# Fitting a helical minibinder to an ABM domain-containing protein

This site, on a bacterial ABM domain-containing protein, poses a mixed chemical problem. Its helical surface is rich in lysine and arginine, which have charged tips but greasy stems, and beside it lie a proline-containing loop and an exposed strand. A binder has to accommodate charge, hydrocarbon and bare backbone together.

Target sequence: MLSLTVNLQVKPGHLENFLDAIKTNAERSFTDEPGCHYFDVSQDIDDDHHFMFFELYDDRDAVEDHRNAPHFKQWRKAVAEHVVPGSQKSVLAHRVFHHQ

Starting binder, 64 residues with two helices: SNITEEEAMALIKKAIDEDNELEKLAKKLEKSGDKNVEKVKKAVKELDKIVKAIDDILLEFEMQ

Structure prediction before any mutation:
Amino acid sequence: MLSLTVNLQVKPGHLENFLDAIKTNAERSFTDEPGCHYFDVSQDIDDDHHFMFFELYDDRDAVEDHRNAPHFKQWRKAVAEHVVPGSQKSVLAHRVFHHQ
Amino acid sequence: SNITEEEAMALIKKAIDEDNELEKLAKKLEKSGDKNVEKVKKAVKELDKIVKAIDDILLEFEMQ
Repeated sequence: MLSLTVNLQVKPGHLENFLDAIKTNAERSFTDEPGCHYFDVSQDIDDDHHFMFFELYDDRDAVEDHRNAPHFKQWRKAVAEHVVPGSQKSVLAHRVFHHQ
Repeated sequence: SNITEEEAMALIKKAIDEDNELEKLAKKLEKSGDKNVEKVKKAVKELDKIVKAIDDILLEFEMQ
């Protein structure tokens, strides 16, 4: 399994629009993508414009399916509108340990 | 000079806006039975490829 960890900064005044967009992307990813097993969205307790995602996929093909999904296209537009340019950083990793 | 992440973000937003408008047109033409529906659907497919290409550029900026 592959995890995708995302960090990003939301533009001043864009929180509500951003939250609407990420809620849709996360819900559609979990419901519409058989290869997406987890999509957790966290807000930094010390910076309410800093968000972190933890996503879990079967493999690289499942990540590609996510990138090709209709809801991902609309999410990419929302990033362009609401996220500070240059602030989104992502790491794709193998899951080494987990617990149920 | 090299493309910046901000320039790629602006380009992908514009491309997705146009793609969404073409999809709306394709739906309208399909409802009316217009002979041009297949030409517009083909244009949507080509614009989807452009969106994907710009997304690949953005991915290079975002992945560690």

Every structure and outcome here is computed, and none rests on a binding measurement. Each variant is made from, and compared with, the best design so far, which I call the template.

## M9→R

The M9→R form is predicted to perform worse than the template. In the binder's first helix, methionine rests against target V79, A80 and P85. Arginine hydrogen-bonds to the backbone of target V79, A80 and V83, but brings its charge near target K11. Repulsion and the cost of shedding water may outweigh those bonds in this setting. M9 stays.

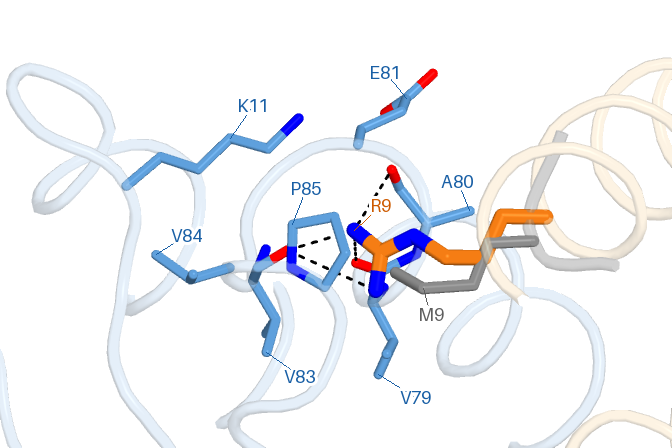
M9→R beside target K11, V79, A80, E81, V83, V84 and P85, with the old side chain gray, the new one orange and target residues blue. Here and below, any dashes link polar atoms that lie close in one sampled model; the discussion ignores those that don't recur across predictions.

## K13→S, D19→E and K52→Q

Following these changes, the binder is expected to bind more weakly. Serine gives up most of K13's packing against target A80 and E81. Glutamine loses K52's salt bridge to target E64 and hydrogen bond to N68, while E19 still pairs with target K73. Either loss could matter, and the template is unchanged.

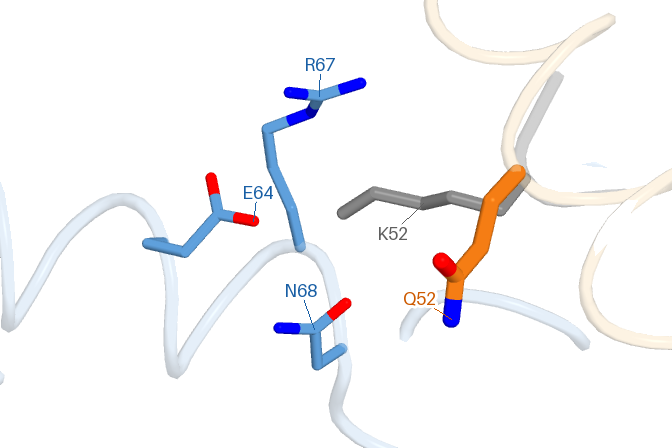
K52→Q with target E64, R67 and N68.

## E6→K and F61→L

The modelled interface for this pair is likely worse than the template's. Position 6 lies against target P85 with either charge. The losses are at the binder's other end, where position 61 drops its backbone hydrogen bond to target K89 and M63 leaves target V91 and L92. That suggests a loosened tail, though neither change is tested alone. Neither is kept.

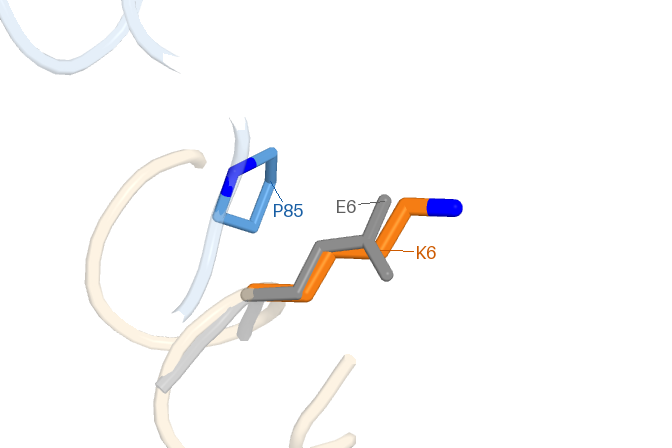
E6→K with target P85.

## Q64→N

Predicted affinity after Q64→N stands level with the template's. The terminal glutamine lies against target K89 and V91 and shares a backbone hydrogen bond with S90, whereas the shorter asparagine only grazes K89. Those contacts apparently add little. Q64 stays.

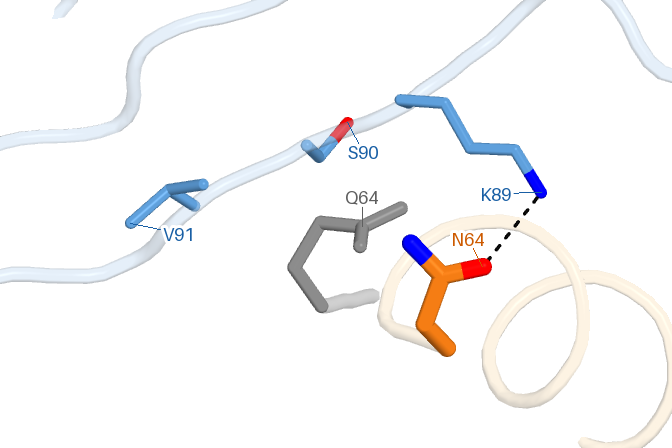
Q64→N with target K89, S90 and V91.

## K13→I, I16→V and K52→R

This variant probably binds more strongly, by the prediction, and becomes the template. I13 keeps the contacts with target A80 and E81 and adds K77. V16 still meets target K73 and K77 but no longer reaches R76. R52 preserves the links to target E64 and N68 and now lies against R67, despite their shared charge. Added packing at 13 and 52 is a plausible cause, but the credit belongs to the three changes together.

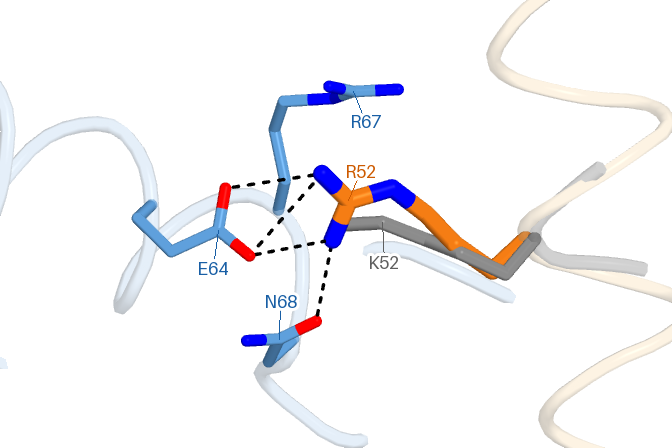
K52→R with target E64, R67 and N68.

## E6→Q, E23→D and D55→R

This form performs far worse than the template in the computation and is dropped. No reliable bound arrangement emerges, so I can reason only from the old contacts. Binder E6 touches target P85, E23 pairs with target K73, and D55 bridges target R67 and R76. Putting arginine between two arginines is the obvious suspect, although shortening E23 could also hurt.

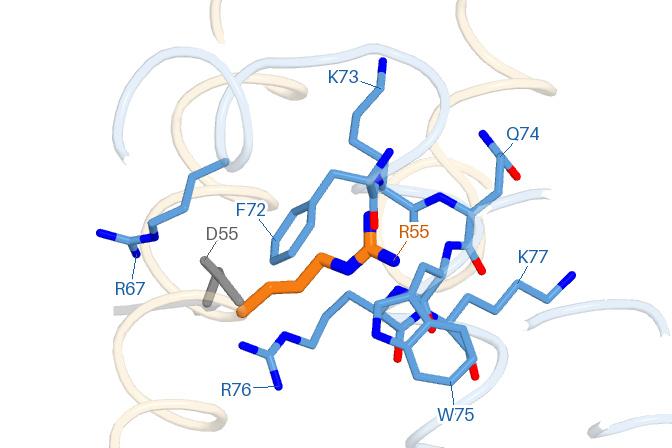
D55→R laid onto the earlier design's pose, with target R67, F72, K73, Q74, W75, R76 and K77.

## I13→V

Following I13→V, the binder is predicted to bind about as strongly as before. Valine, one carbon smaller, holds on to target K77 but loses A80 and E81. A branched hydrocarbon against that lysine seems sufficient. The template retains I13.

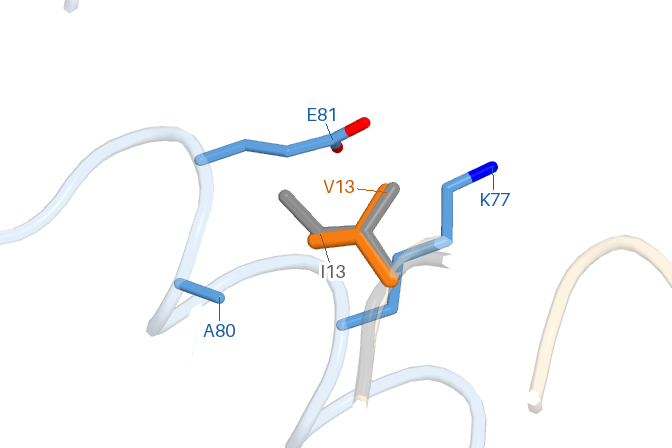
I13→V with target K77, A80 and E81.

## R52→D and L58→K

The computed interface here is likely far worse than the template's, and the binder finds no dependable placement. Aspartate would face target E64, formerly R52's salt-bridge partner, and lysine would put a positive charge where L58 leans on target R76. Both could be repulsive, and both are discarded.

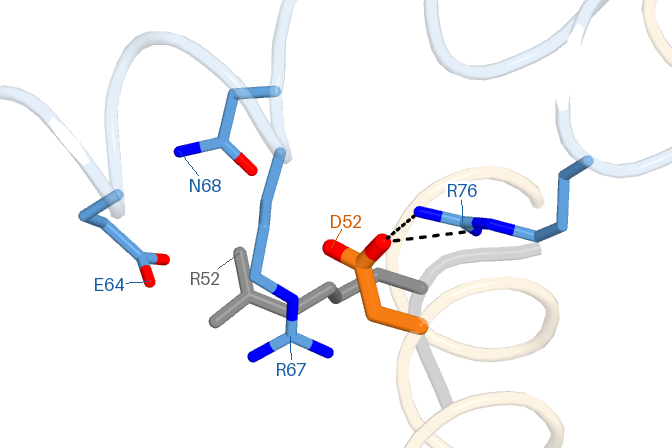
R52→D with target E64, R67, N68 and R76.

## M9→R alongside I13, V16 and R52

Predicted affinity after M9→R now stands above the template's, and R9 is carried forward. Arginine keeps methionine's packing against target A80 and P85 and adds hydrogen bonds to the backbone of V79, A80 and V83. Carbonyls at a helix end are natural partners for its positive tip.

Yet these contacts, and the nearby target K11, are the same as when this change fares worse. One difference is that M9 in this template has already lost target V79, so there may be less to give up. The contacts do not settle the reversal.

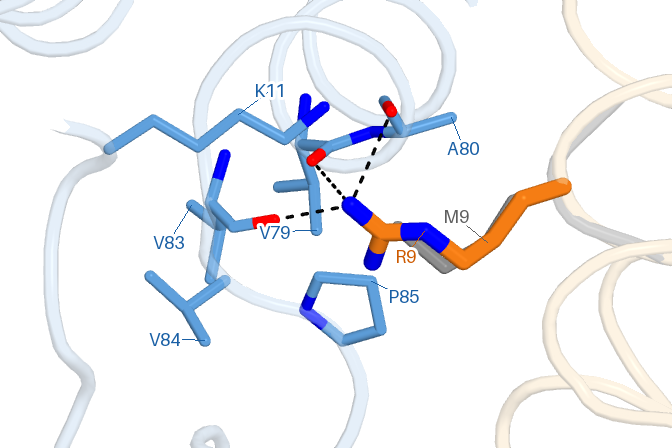
M9→R with target K11, V79, A80, V83, V84 and P85.

## I12→M and D19→S

In the model, this variant probably binds more strongly, and it becomes the template. I12 by now only brushes target R76 and A80, and the longer, flexible methionine restores packing against R76. Serine trades D19's salt bridge with target K73 for a hydrogen bond, perhaps cheaply, since binder E23 and D48 also pair with that lysine. The two contributions cannot be separated.

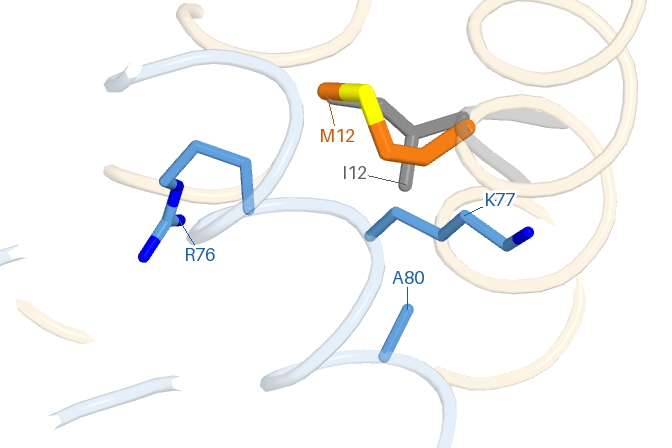
I12→M with target R76, K77 and A80.

## E5→P

The E5→P form is predicted to perform worse than the template. Glutamate sits against target P85 and hydrogen-bonds to the backbone of G86, while proline makes no lasting contact. Losing this hold on the loop probably explains the decline, though proline may also alter the start of the binder's helix. E5 stays.

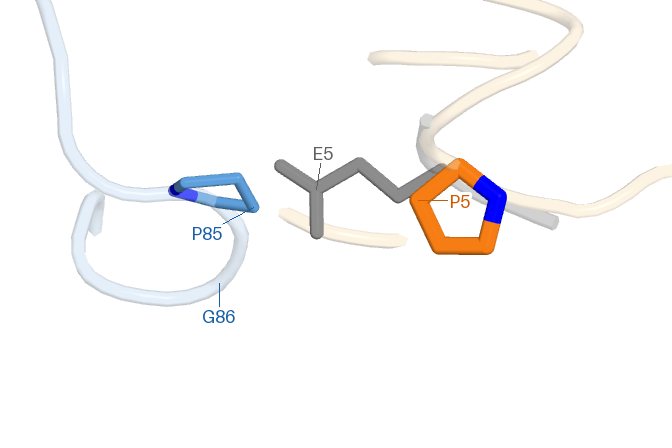
E5→P with target P85 and G86.

## R9→V and N20→Y

Following these changes, the binder is expected to bind far more weakly. Valine touches only target A80, giving up P85 and all of arginine's bonds to the backbone. Tyrosine replaces N20's hydrogen bond to target Q74 with packing against K73 and Q74. I suspect valine is too short to reach the loop, but Y20 may share the blame. Neither is kept.

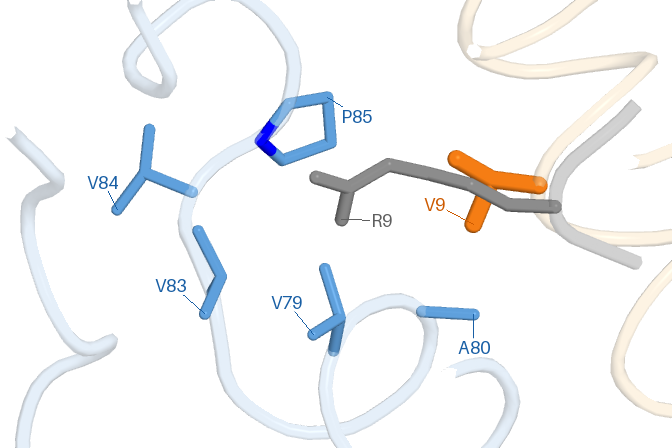
R9→V with target V79, A80, V83, V84 and P85.

## R9→W and V16→Y

The modelled interface for this aromatic pair is likely far worse than the template's. Tryptophan settles against target R76, V79 and A80 without arginine's hydrogen bonds, and binder positions 5, 6 and 9 all lose target P85. Tyrosine adds a hydrogen bond to target Q74, and the binder's tail gains strand contacts. The extra bulk may pry the first helix off the loop, outweighing those gains. The template stands.

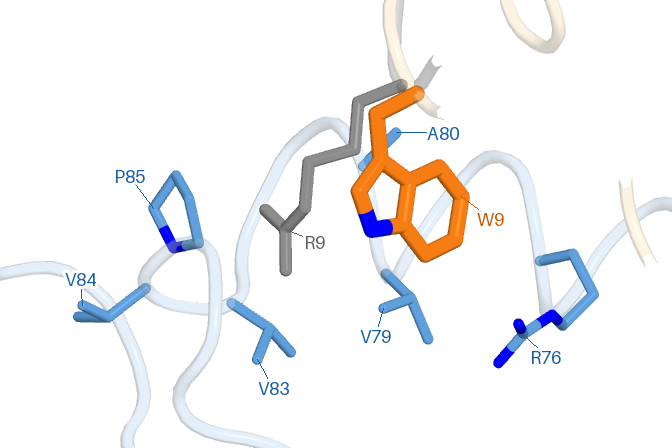
R9→W with target R76, V79, A80, V83, V84 and P85.

## I13→T and L59→R

Computed affinity after these changes falls below the template's, so both are dropped. Threonine keeps target K77 and loses A80 and E81, just as the tolerated valine does, so lost reach is an unlikely explanation. Arginine lies against target R67 as leucine does, but adds a like charge. That charge or threonine's polarity could be responsible.

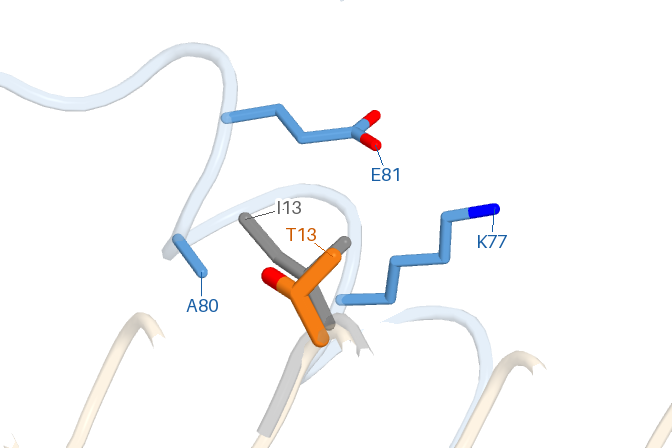
I13→T with target K77, A80 and E81.

## R9→M, E18→K and L59→M

This variant is predicted to bind about as strongly as the template, which is retained. M9 loses the hydrogen bonds to the target backbone but still covers A80 and P85, and avoids the repulsion from K11. Binder position 18 has no stable contact either way, and M59 keeps leucine's contact with target R67. Unless the other changes compensate, arginine's advantage at 9 depends on its surroundings.

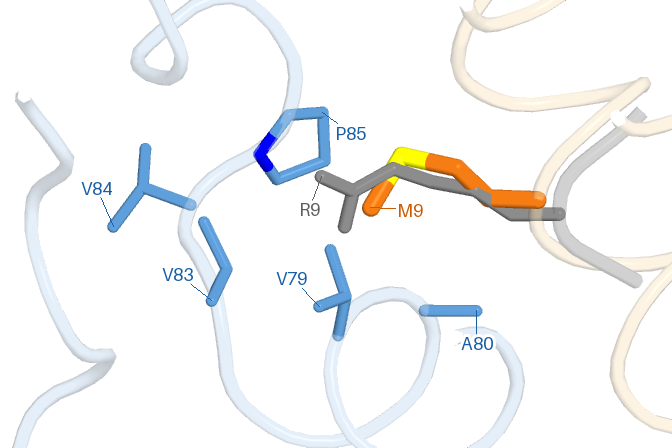
R9→M with target V79, A80, V83, V84 and P85.

## E62→Y

The E62→Y form performs on a par with the template in the prediction. Tyrosine sacrifices a salt bridge to target R76 and a hydrogen bond to Q88, but lies against R76, V79 and Q88. The backbone pairing with target S90 survives. Packing seems to substitute for the polar contacts, and E62 stays.

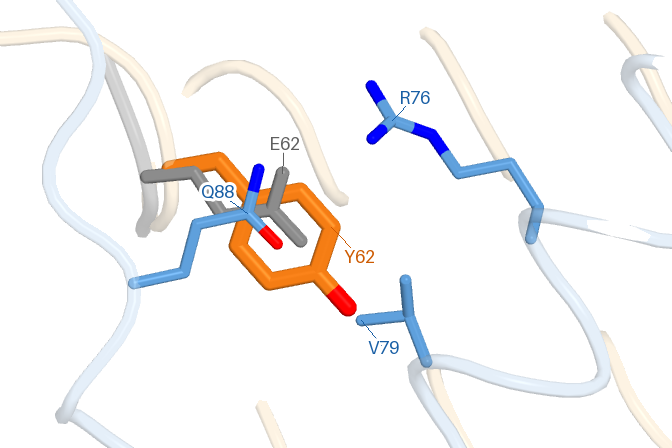
E62→Y with target R76, V79 and Q88.

## L59→M

Following L59→M alone, the binder is expected to bind about as strongly as before. Both side chains rest against target R67, which suggests that either uncharged, greasy residue serves. L59 stays.

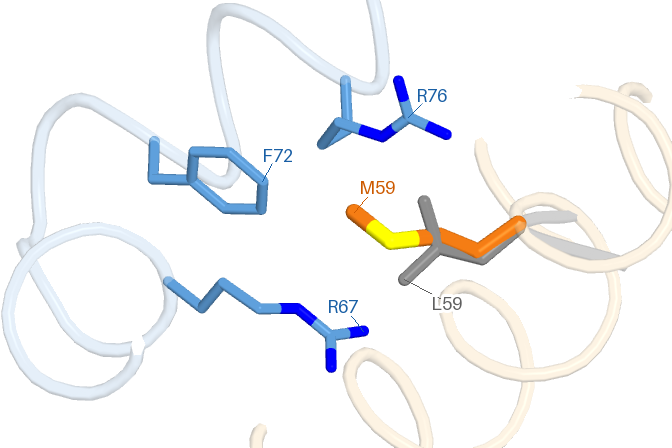
L59→M with target R67, F72 and R76.

## What this target wants from a binder

The best design is the template left by I12→M and D19→S, which also carries M9→R, K13→I, I16→V and K52→R. Its interface is confidently modelled, and its predicted binding is far better than the starting binder's.

Final sequence: SNITEEEARALMIKAVDESNELEKLAKKLEKSGDKNVEKVKKAVKELDKIVRAIDDILLEFEMQ

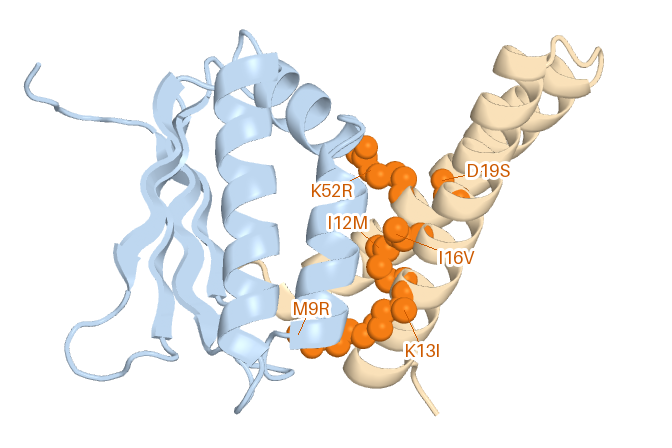
The final complex, with the target pale blue, the binder pale orange and side chains that differ from the start as orange spheres.

The predictions favor acids facing the target's basic residues: binder D17 at target K77, E23 and D48 at target K73, D55 between target R67 and R76, and D56 at target R67. Binder position 52 appears to want the opposite, a long positive side chain that reaches target E64. The variants that reverse charge at 52 or 55 fare far worse, and those adding positive charge at 58 or 59 also lose, though all carry other changes.

Along the first helix, the favored design puts moderately sized hydrophobic residues at 12, 13 and 16 against target K73, R76 and K77, and holds the target loop through positions 5 and 9. Glutamate is preferred to proline at 5. Position 9 seems to need a long, flexible side chain spanning target A80 and P85, with the choice of arginine or methionine depending on context. Valine or tryptophan there, each tried with a tyrosine further along the helix, is best avoided. The binder's far end is more forgiving, accepting methionine at 59, tyrosine at 62 or asparagine at 64 with little predicted effect.